User: The target is a cyclophilin TM1367-like domain-containing protein from a Gammaproteobacteria bacterium: MKTLILKIGPISLVAELLDTPTAKEILKHVPFTSSVNTWGDEVYFDTPINVSKETNAKDIVEAGELAFWVEGSCIAIGFGPTPISQGNEIRLAAKTNIWGQSLTDVKLLSKAKDGDPVSVEIYDDSVHSD
The starting binder is a nanobody, with both chains numbered sequentially: QVQLQESGGGLVQAGGSLRLSCAASGRTISTYNMGWFRQAPGKEREFVAAIKRRNGNTKYVDSVKGRFTISRDNSKNTVYLEMNSLKPEDTAVYYCGASKKLIELFVEGDPDAYWGQGTQVTVSS

Here is the predicted structure of the unmutated complex.
């Protein structure tokens, strides 16, 4: 099982990849860098990745689901309500491909700010834990 | 504070071509993400094409790839949509939009997005 580390401003998220076409394409382009955009309780950032929308794409996500916004070629991570949410739902601006699951609490993303640096890298903790 | 005016729409036979223009005033378009959206009667507004402000990269909805080209001319403060091989399914009102964050163009009624009034494109069979 491949895992990534997403360094998003002051926050690091460890992400598990799902077995999806989007996840496979993301993995081919790692490592890459970007910069944060915020939109309510959502962080998104540009990627070099182009994929088609998957048949199970959805706009209401659960905390910890990692989304891909096809029209913008962006990874999107919701951690609470956005400007178009009703109640406490995490509603993204478009239907997105779900490609991964964060093992790290995504509510930490509240500390990320527009323009913060992003890096996406392979996470390998097979070395000594120290 | 940016005002957008589309032009170049009209009636064209299937297989034909049109070039839409979106002239901006009030602000320089090079600092905005610019996009074209379209809406047919009884349908939701659909993304067509965008050109990103930072790097000039373009995006297209799958149904228009290879047929439509978005471009901008900063000296004329104008964005274009070159439409070739037009199909009856392309019939719609075409809207030009501008926003600092691309996502704002995908949210109906977002106060930080600017829109033109639209230009009608009709493709007859």
């Amino acid at each position: 099982m491949k895992t990534l580390i997403l360094k998003i401003g002051p926050i690091s998220l460890v992400a598990e990849l799902l077995d999806t076409p989007t996840a496979k394409e993301i993995l081919k382009h790692v490592p890459f860098t970007s910069s944060v955009n915020t939109w309510g309780d959502e962080v998104y950032f540009d990627t070099p990745i182009n994929v088609s929308k998957e048949t199970n794409a959805k706009d209401i996500v659960e905390a910890g689901e990692l989304a891909f916004w096809v029209e913008g070629s962006c990874i999107a991570i919701g951690f609470g309500p956005t400007p178009i949410s009703q109640g406490n739902e995490i509603r993204l601006a478009a239907k997105t491909n779900i490609w991964g699951q964060s093992l790290t609490d995504v509510k930490l993303l509240s500390k990320a700010k527009d323009g913060d640096p992003v890096s996406v890298e392979i996470y390998d903790d097979s070395v000594h834990s120290d | 504070q940016v005002q957008l005016q589309e032009s170049g729409g009209g009636l064209v036979q299937a297989g034909g071509s049109l070039r839409l223009s979106c002239a901006a005033s009030g602000r320089t378009i090079s600092t905005y993400n610019m996009g074209w959206f379209r809406q047919a009667p009884g349908k939701e507004r659909e993304f067509v094409a965008a050109i990103k402000r930072r790097n000039g990269n373009t995006k297209y909805v799958d149904s228009v790839k290879g047929r439509f080209t978005i471009s901008r001319d900063n000296s004329k403060n104008t964005v274009y949509l070159e439409m070739n091989s037009l199909k009856p399914e392309d019939t719609a009102v075409y809207y030009c939009g501008a926003s600092k964050k691309l996502i704002e163009l995908f949210v109906e009624g977002d106060p930080d997005a600017y829109w033109g009034q639209g230009t009608q494109v009709t493709v007859s069979s």
How does it sit?

Advisor: All structures and binding effects here come from computation, not experiment. The binder's CDR3 loop lays L102, I103, F106 and V107 over a largely aromatic target patch of W39, Y44 and W69. Binder K101 and the CDR2 loop add polar contacts, while framework F47 rests against target E71. Each trial alters the template, meaning the best binder so far.

User: The first trial is K101->H and L102->F. K101 hydrogen-bonds to the target's T38 backbone and salt-bridges D114; L102 touches target W69.

Advisor: Predicted binding is much weaker, and no reliable pose emerges. Histidine, shorter and mostly neutral, probably cannot keep the salt bridge, though phenylalanine's bulk may also matter.

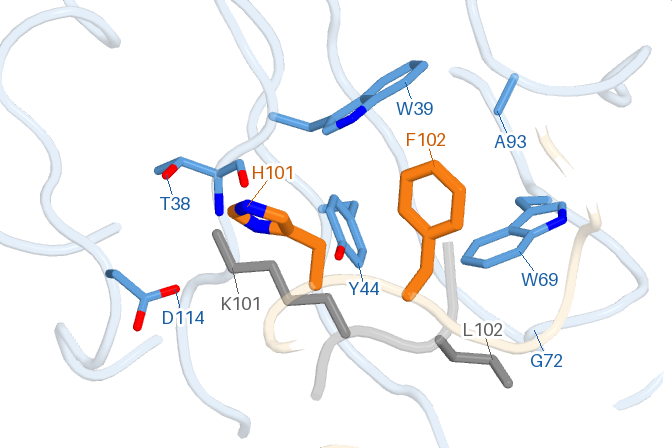
K101->H and L102->F near target T38, W69 and D114, with old side chains gray, new ones orange and target residues blue. In every panel, a dashed line is a polar contact in that particular model; the text goes by what most predictions agree on, which may be fewer bonds.

User: What about K59->R and I103->L? K59 hydrogen-bonds to target N50 and S73, and I103 nestles among W39, Y44, W69 and A93.

Advisor: Predicted affinity falls sharply, leaving the pose uncertain. Arginine's broad tip may fit that polar site poorly, but neither replacement is isolated.

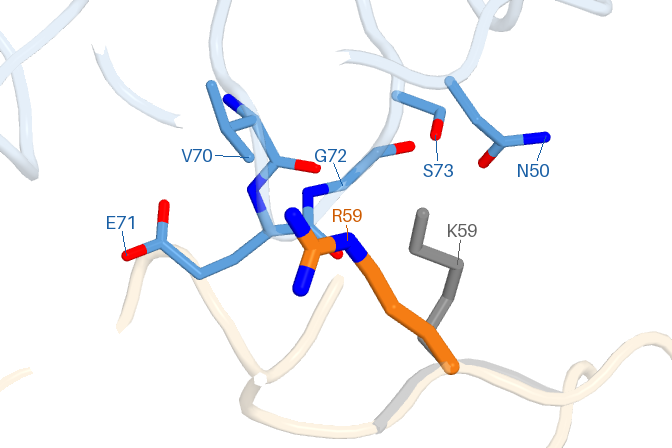
K59->R near target N50 and S73, overlaid on the template's pose.

User: Next come K52->L, L102->F and V107->I. K52 salt-bridges target D46 and hydrogen-bonds to the G72 backbone; L102 meets target W69, and V107 meets W39.

Advisor: The modelled interaction gets far weaker, with no dependable placement. Leucine can make neither of lysine's polar bonds, and the larger CDR3 side chains might crowd the tryptophans.

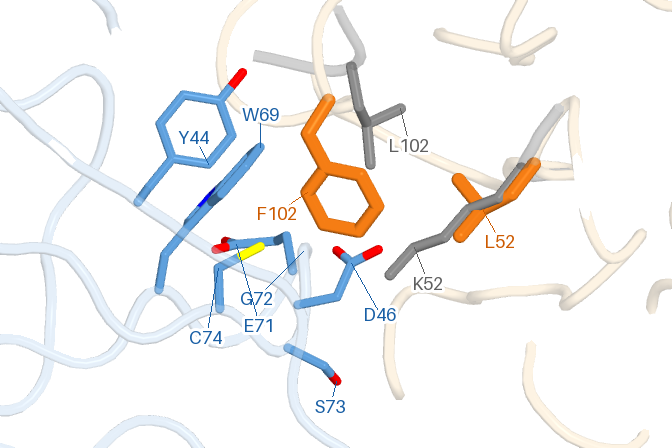
K52->L and L102->F near target D46 and W69, overlaid on the template's pose.

User: And R54->G with I103->D? R54 hydrogen-bonds to target S35, while I103 occupies the aromatic patch.

Advisor: This is expected to reduce affinity greatly, and the pose is unresolved. Burying aspartate's charge among aromatic rings is probably costly.

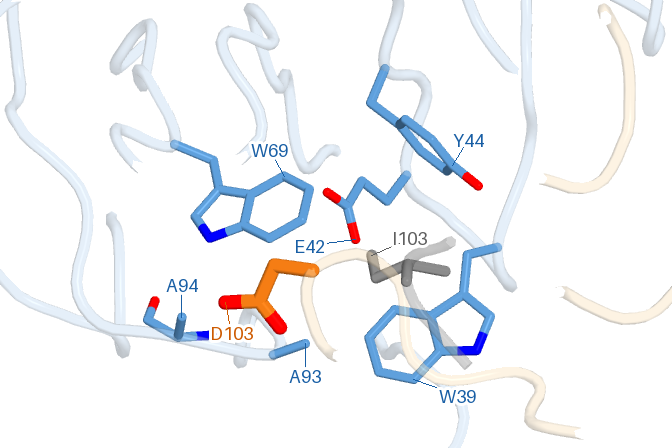
I103->D beside target W39, Y44 and W69.

User: How about F106->Y and A113->I? F106 lies against target W69 and E71; A113 has no lasting contact.

Advisor: The pair is predicted to weaken binding severely, without a trustworthy pose. Tyrosine's hydroxyl may lack room, or isoleucine may disturb the loop.

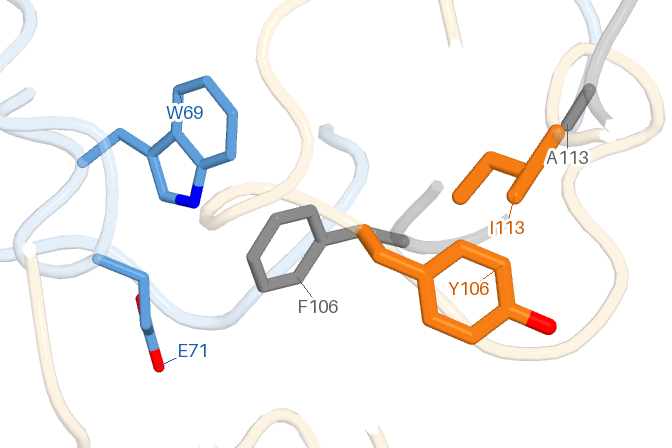
F106->Y and A113->I with target W69 and E71, overlaid on the template's pose.

User: Suppose R54->Y accompanies F106->L, changing the partners of target S35 and of W69 and E71.

Advisor: Predicted affinity drops steeply, and the binder's position is unclear. Leucine lacks the flat ring that probably suits W69, although tyrosine could share responsibility.

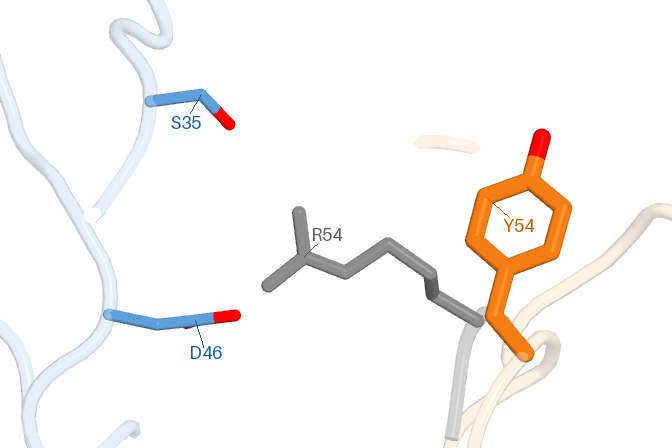
R54->Y near target S35 and D46, overlaid on the template's pose.

User: Take K52->R, F106->T and V107->D. The lysine bonds to target D46 and G72; the others cover W69, E71 and W39.

Advisor: Predicted binding is far weaker, with no convincing pose. Arginine retains the charge, but threonine and aspartate likely strip hydrophobic cover from both tryptophans.

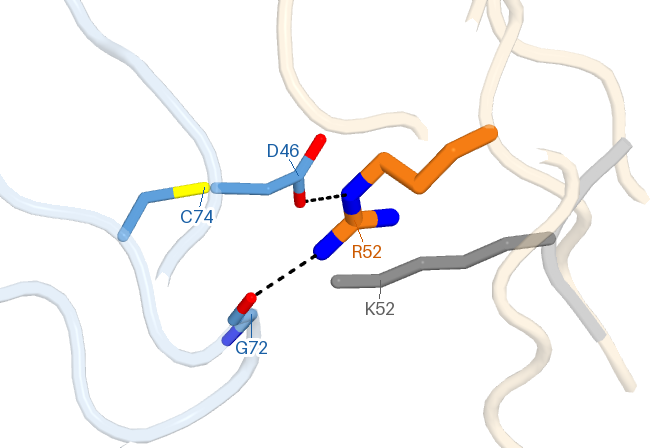
K52->R beside target D46 and G72.

User: What of K52->N and I103->A, at the salt bridge to target D46 and in the aromatic patch?

Advisor: The modelled interaction gets much weaker and yields no settled pose. Asparagine has no charge to offer D46, and alanine probably leaves a cavity.

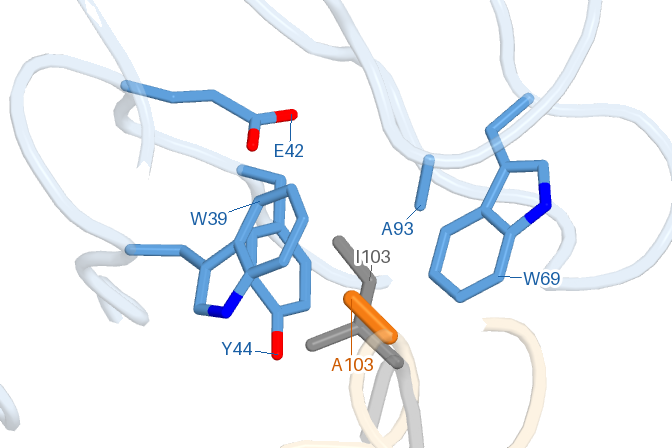
I103->A beside target W39, Y44 and W69.

User: Now I103->V and F106->L, both of which touch target W69?

Advisor: These are expected to reduce affinity heavily, and the pose is doubtful. Both stay hydrophobic but shrink, suggesting that filling the space matters too.

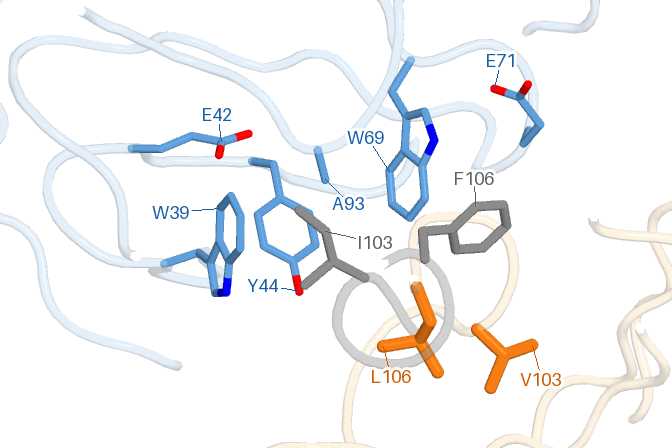
I103->V and F106->L near target W39 and W69, overlaid on the template's pose.

User: Consider R54->D, K59->H and F106->D. The originals contact target S35, N50 and S73, and W69 and E71, respectively.

Advisor: Predicted affinity plunges, with no credible placement. The new aspartates may be repelled by the target's acidic D46 and E71.

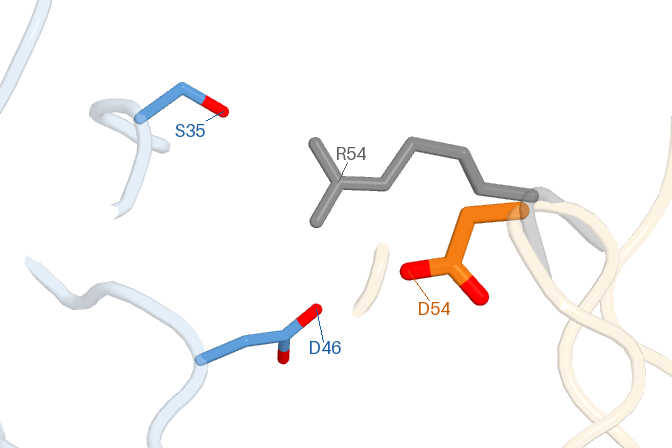
R54->D near target S35 and D46, overlaid on the template's pose.

User: What about K101->R with I103->L? K101 holds target T38 and D114, and I103 sits in the aromatic patch.

Advisor: This pair is predicted to strengthen binding and becomes the template. L103 keeps all of isoleucine's partners, R101 hydrogen-bonds to target Y44 instead, and binder R54 loses its bond to S35. Leucine may fit better, or arginine's reach may help. Leucine's acceptability here also casts suspicion on the earlier K59->R.

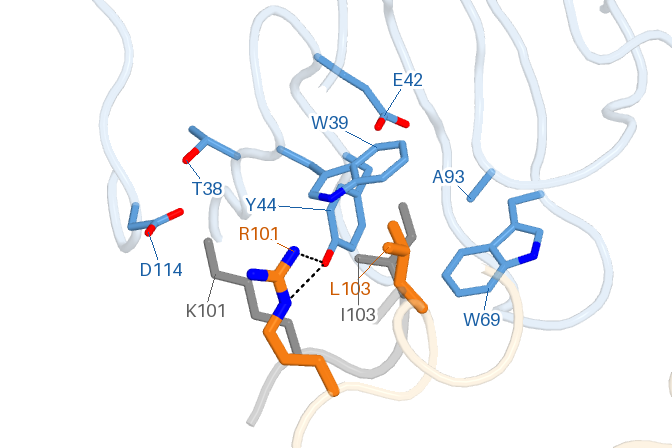
K101->R and I103->L among target W39, Y44 and D114.

User: Next are R101->D, L103->T and F106->I. R101 bonds to target Y44, while the others cover the aromatic patch.

Advisor: Predicted binding is much weaker, and the pose cannot be trusted. Aspartate reverses the charge near target D114, and the smaller side chains probably loosen the packing.

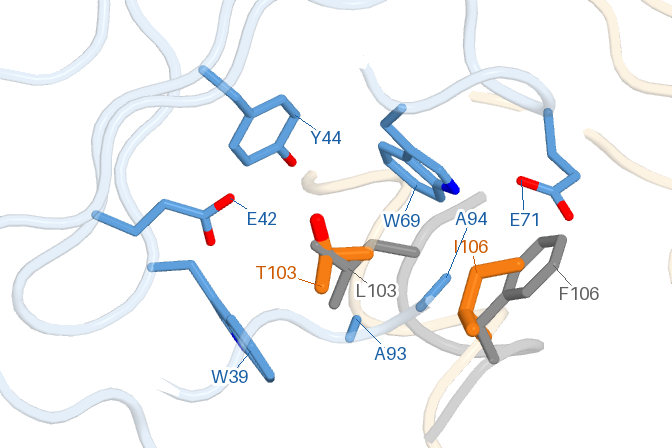
L103->T and F106->I near target W39, Y44 and W69.

User: And K52->E with L102->I? In this template, K52 bonds to the target's G72 backbone and L102 touches W69.

Advisor: The modelled interaction gets far weaker, with no clear pose. Glutamate cannot donate that hydrogen bond and likely repels target D46; isoleucine's role is unknown.

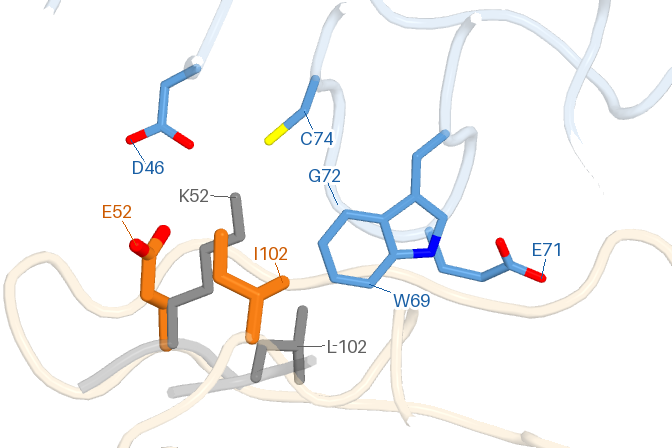
K52->E and L102->I near target D46 and W69, overlaid on the template's pose.

User: How do T31->D, R54->S and K59->N fare? Of these, only K59 has steady contacts, with target N50 and S73.

Advisor: Predicted affinity rises, and all three enter the template. N59 keeps those hydrogen bonds, adds one to the target's V70 backbone and leans on E71. Binder R101 gains a salt bridge with D114, while D31 and S54 make no lasting contact. The compact amide plausibly suits this polar site, though it is not tested alone.

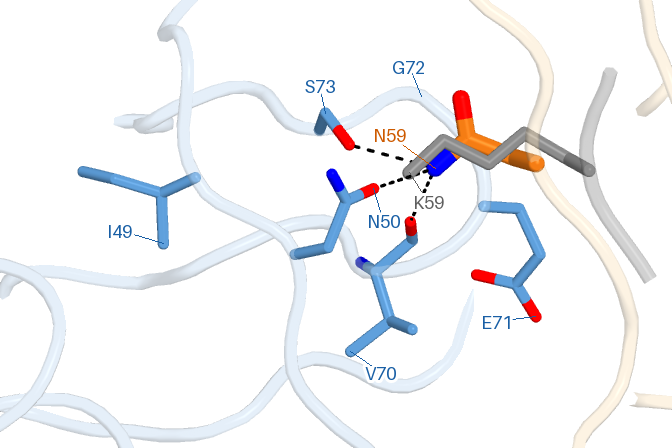
K59->N among target N50, V70, E71 and S73.

User: What about F106->V and V107->F? F106 rests on target W69 and E71, and V107 on W39.

Advisor: The exchange is expected to reduce affinity drastically, leaving no reliable pose. A ring at 107 apparently cannot make up for losing one at 106, and may itself clash.

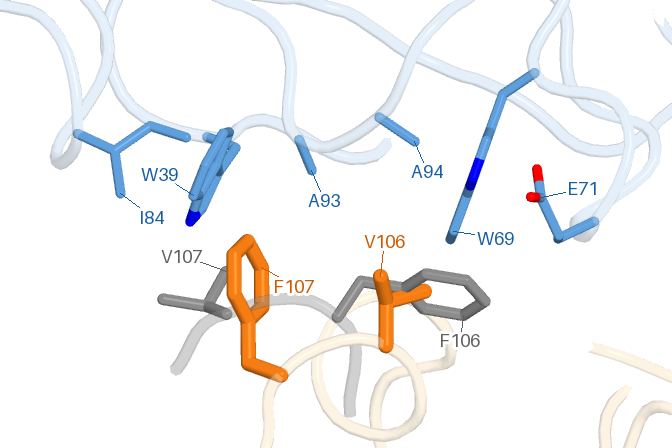
F106->V and V107->F near target W39, W69 and E71.

User: Then S99->A and E104->Y, two CDR3 positions without steady target contacts?

Advisor: They are expected to enhance affinity, so the template takes both. Neither new residue contacts the target consistently, so contacts do not explain the gain. An effect on loop shape is possible.

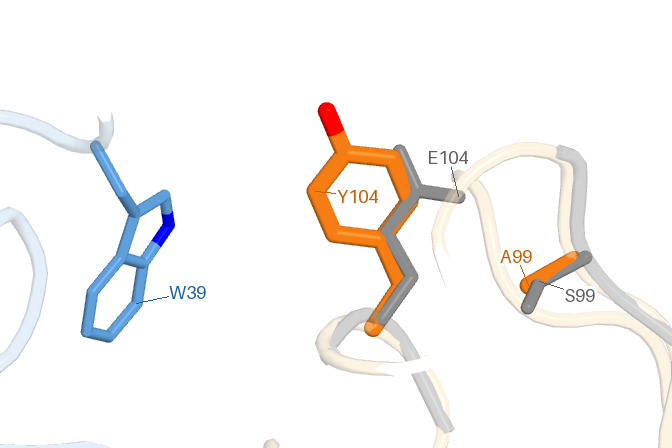
S99->A and E104->Y with target W39.

User: Consider K52->S and L103->I. K52 salt-bridges target D46 and both bonds to and presses against G72; L103 touches W39, Y44, W69 and A93.

Advisor: Predicted binding is much weaker. Binder S52 has no steady contact, I103 misses Y44, and R101 loses its salt bridge to D114. New contacts from binder Y104 to W39 and V107 to A93 do not compensate. Since isoleucine works in the starting model, losing lysine is the likelier cause.

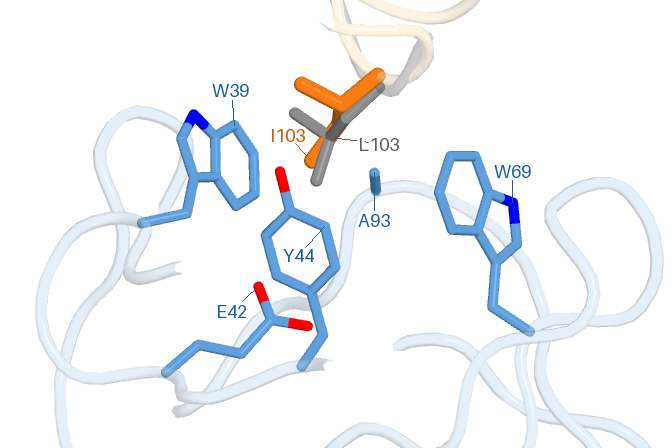
L103->I beside target W39, Y44 and W69.

User: And S54->G, T58->W and R101->Y? S54 grazes target D46, T58 grazes N50, and R101 bonds to the T38 backbone and D114.

Advisor: These are predicted to weaken binding. G54 and W58 make no lasting contact, and Y101 only brushes target N37 and Y44. Losing arginine's charge and hydrogen bond is a plausible reason.

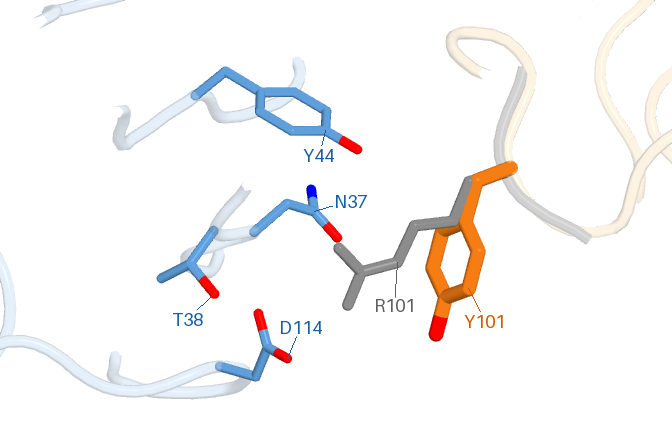
R101->Y near target N37, T38, Y44 and D114.

User: Which design is best overall?

Advisor: It combines T31->D, R54->S, K59->N, S99->A, K101->R, I103->L and E104->Y: QVQLQESGGGLVQAGGSLRLSCAASGRTISDYNMGWFRQAPGKEREFVAAIKRSNGNTNYVDSVKGRFTISRDNSKNTVYLEMNSLKPEDTAVYYCGAAKRLLYLFVEGDPDAYWGQGTQVTVSS
Its predicted binding is far stronger than the starting design's. The interface is confidently modelled and includes a hydrogen bond from framework D62 to target S52.

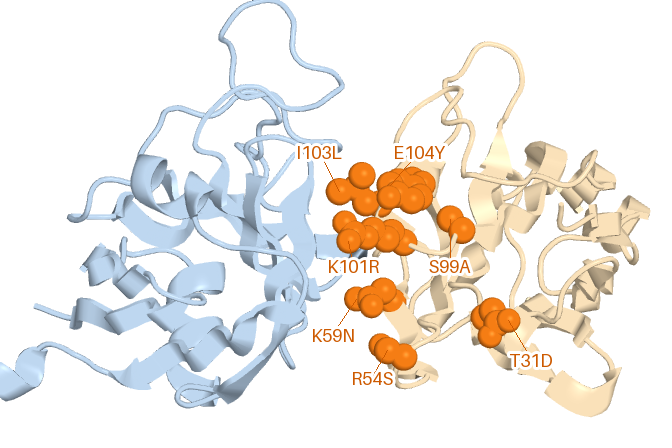
The final complex, with the target pale blue, the binder pale orange and changed side chains as orange spheres.

User: What does this target want from a binder?

Advisor: The predictions favor a close-fitting hydrophobic CDR3: leucine at 103 among target W39, Y44, W69 and A93, supported by L102, F106 and V107. Around it, they favor lysine at 52 for target D46 and G72, arginine at 101 for T38 and D114, and asparagine at 59 for N50 and S73. Binder F47 flanks target E71, while position 54 seems not to need its arginine.

They disfavor small or polar residues at 103, replacing F106 or K52, and removing the positive charge at 101, particularly by placing acids near the target's own. Because the replacements come in groups, these preferences for individual positions remain inferences.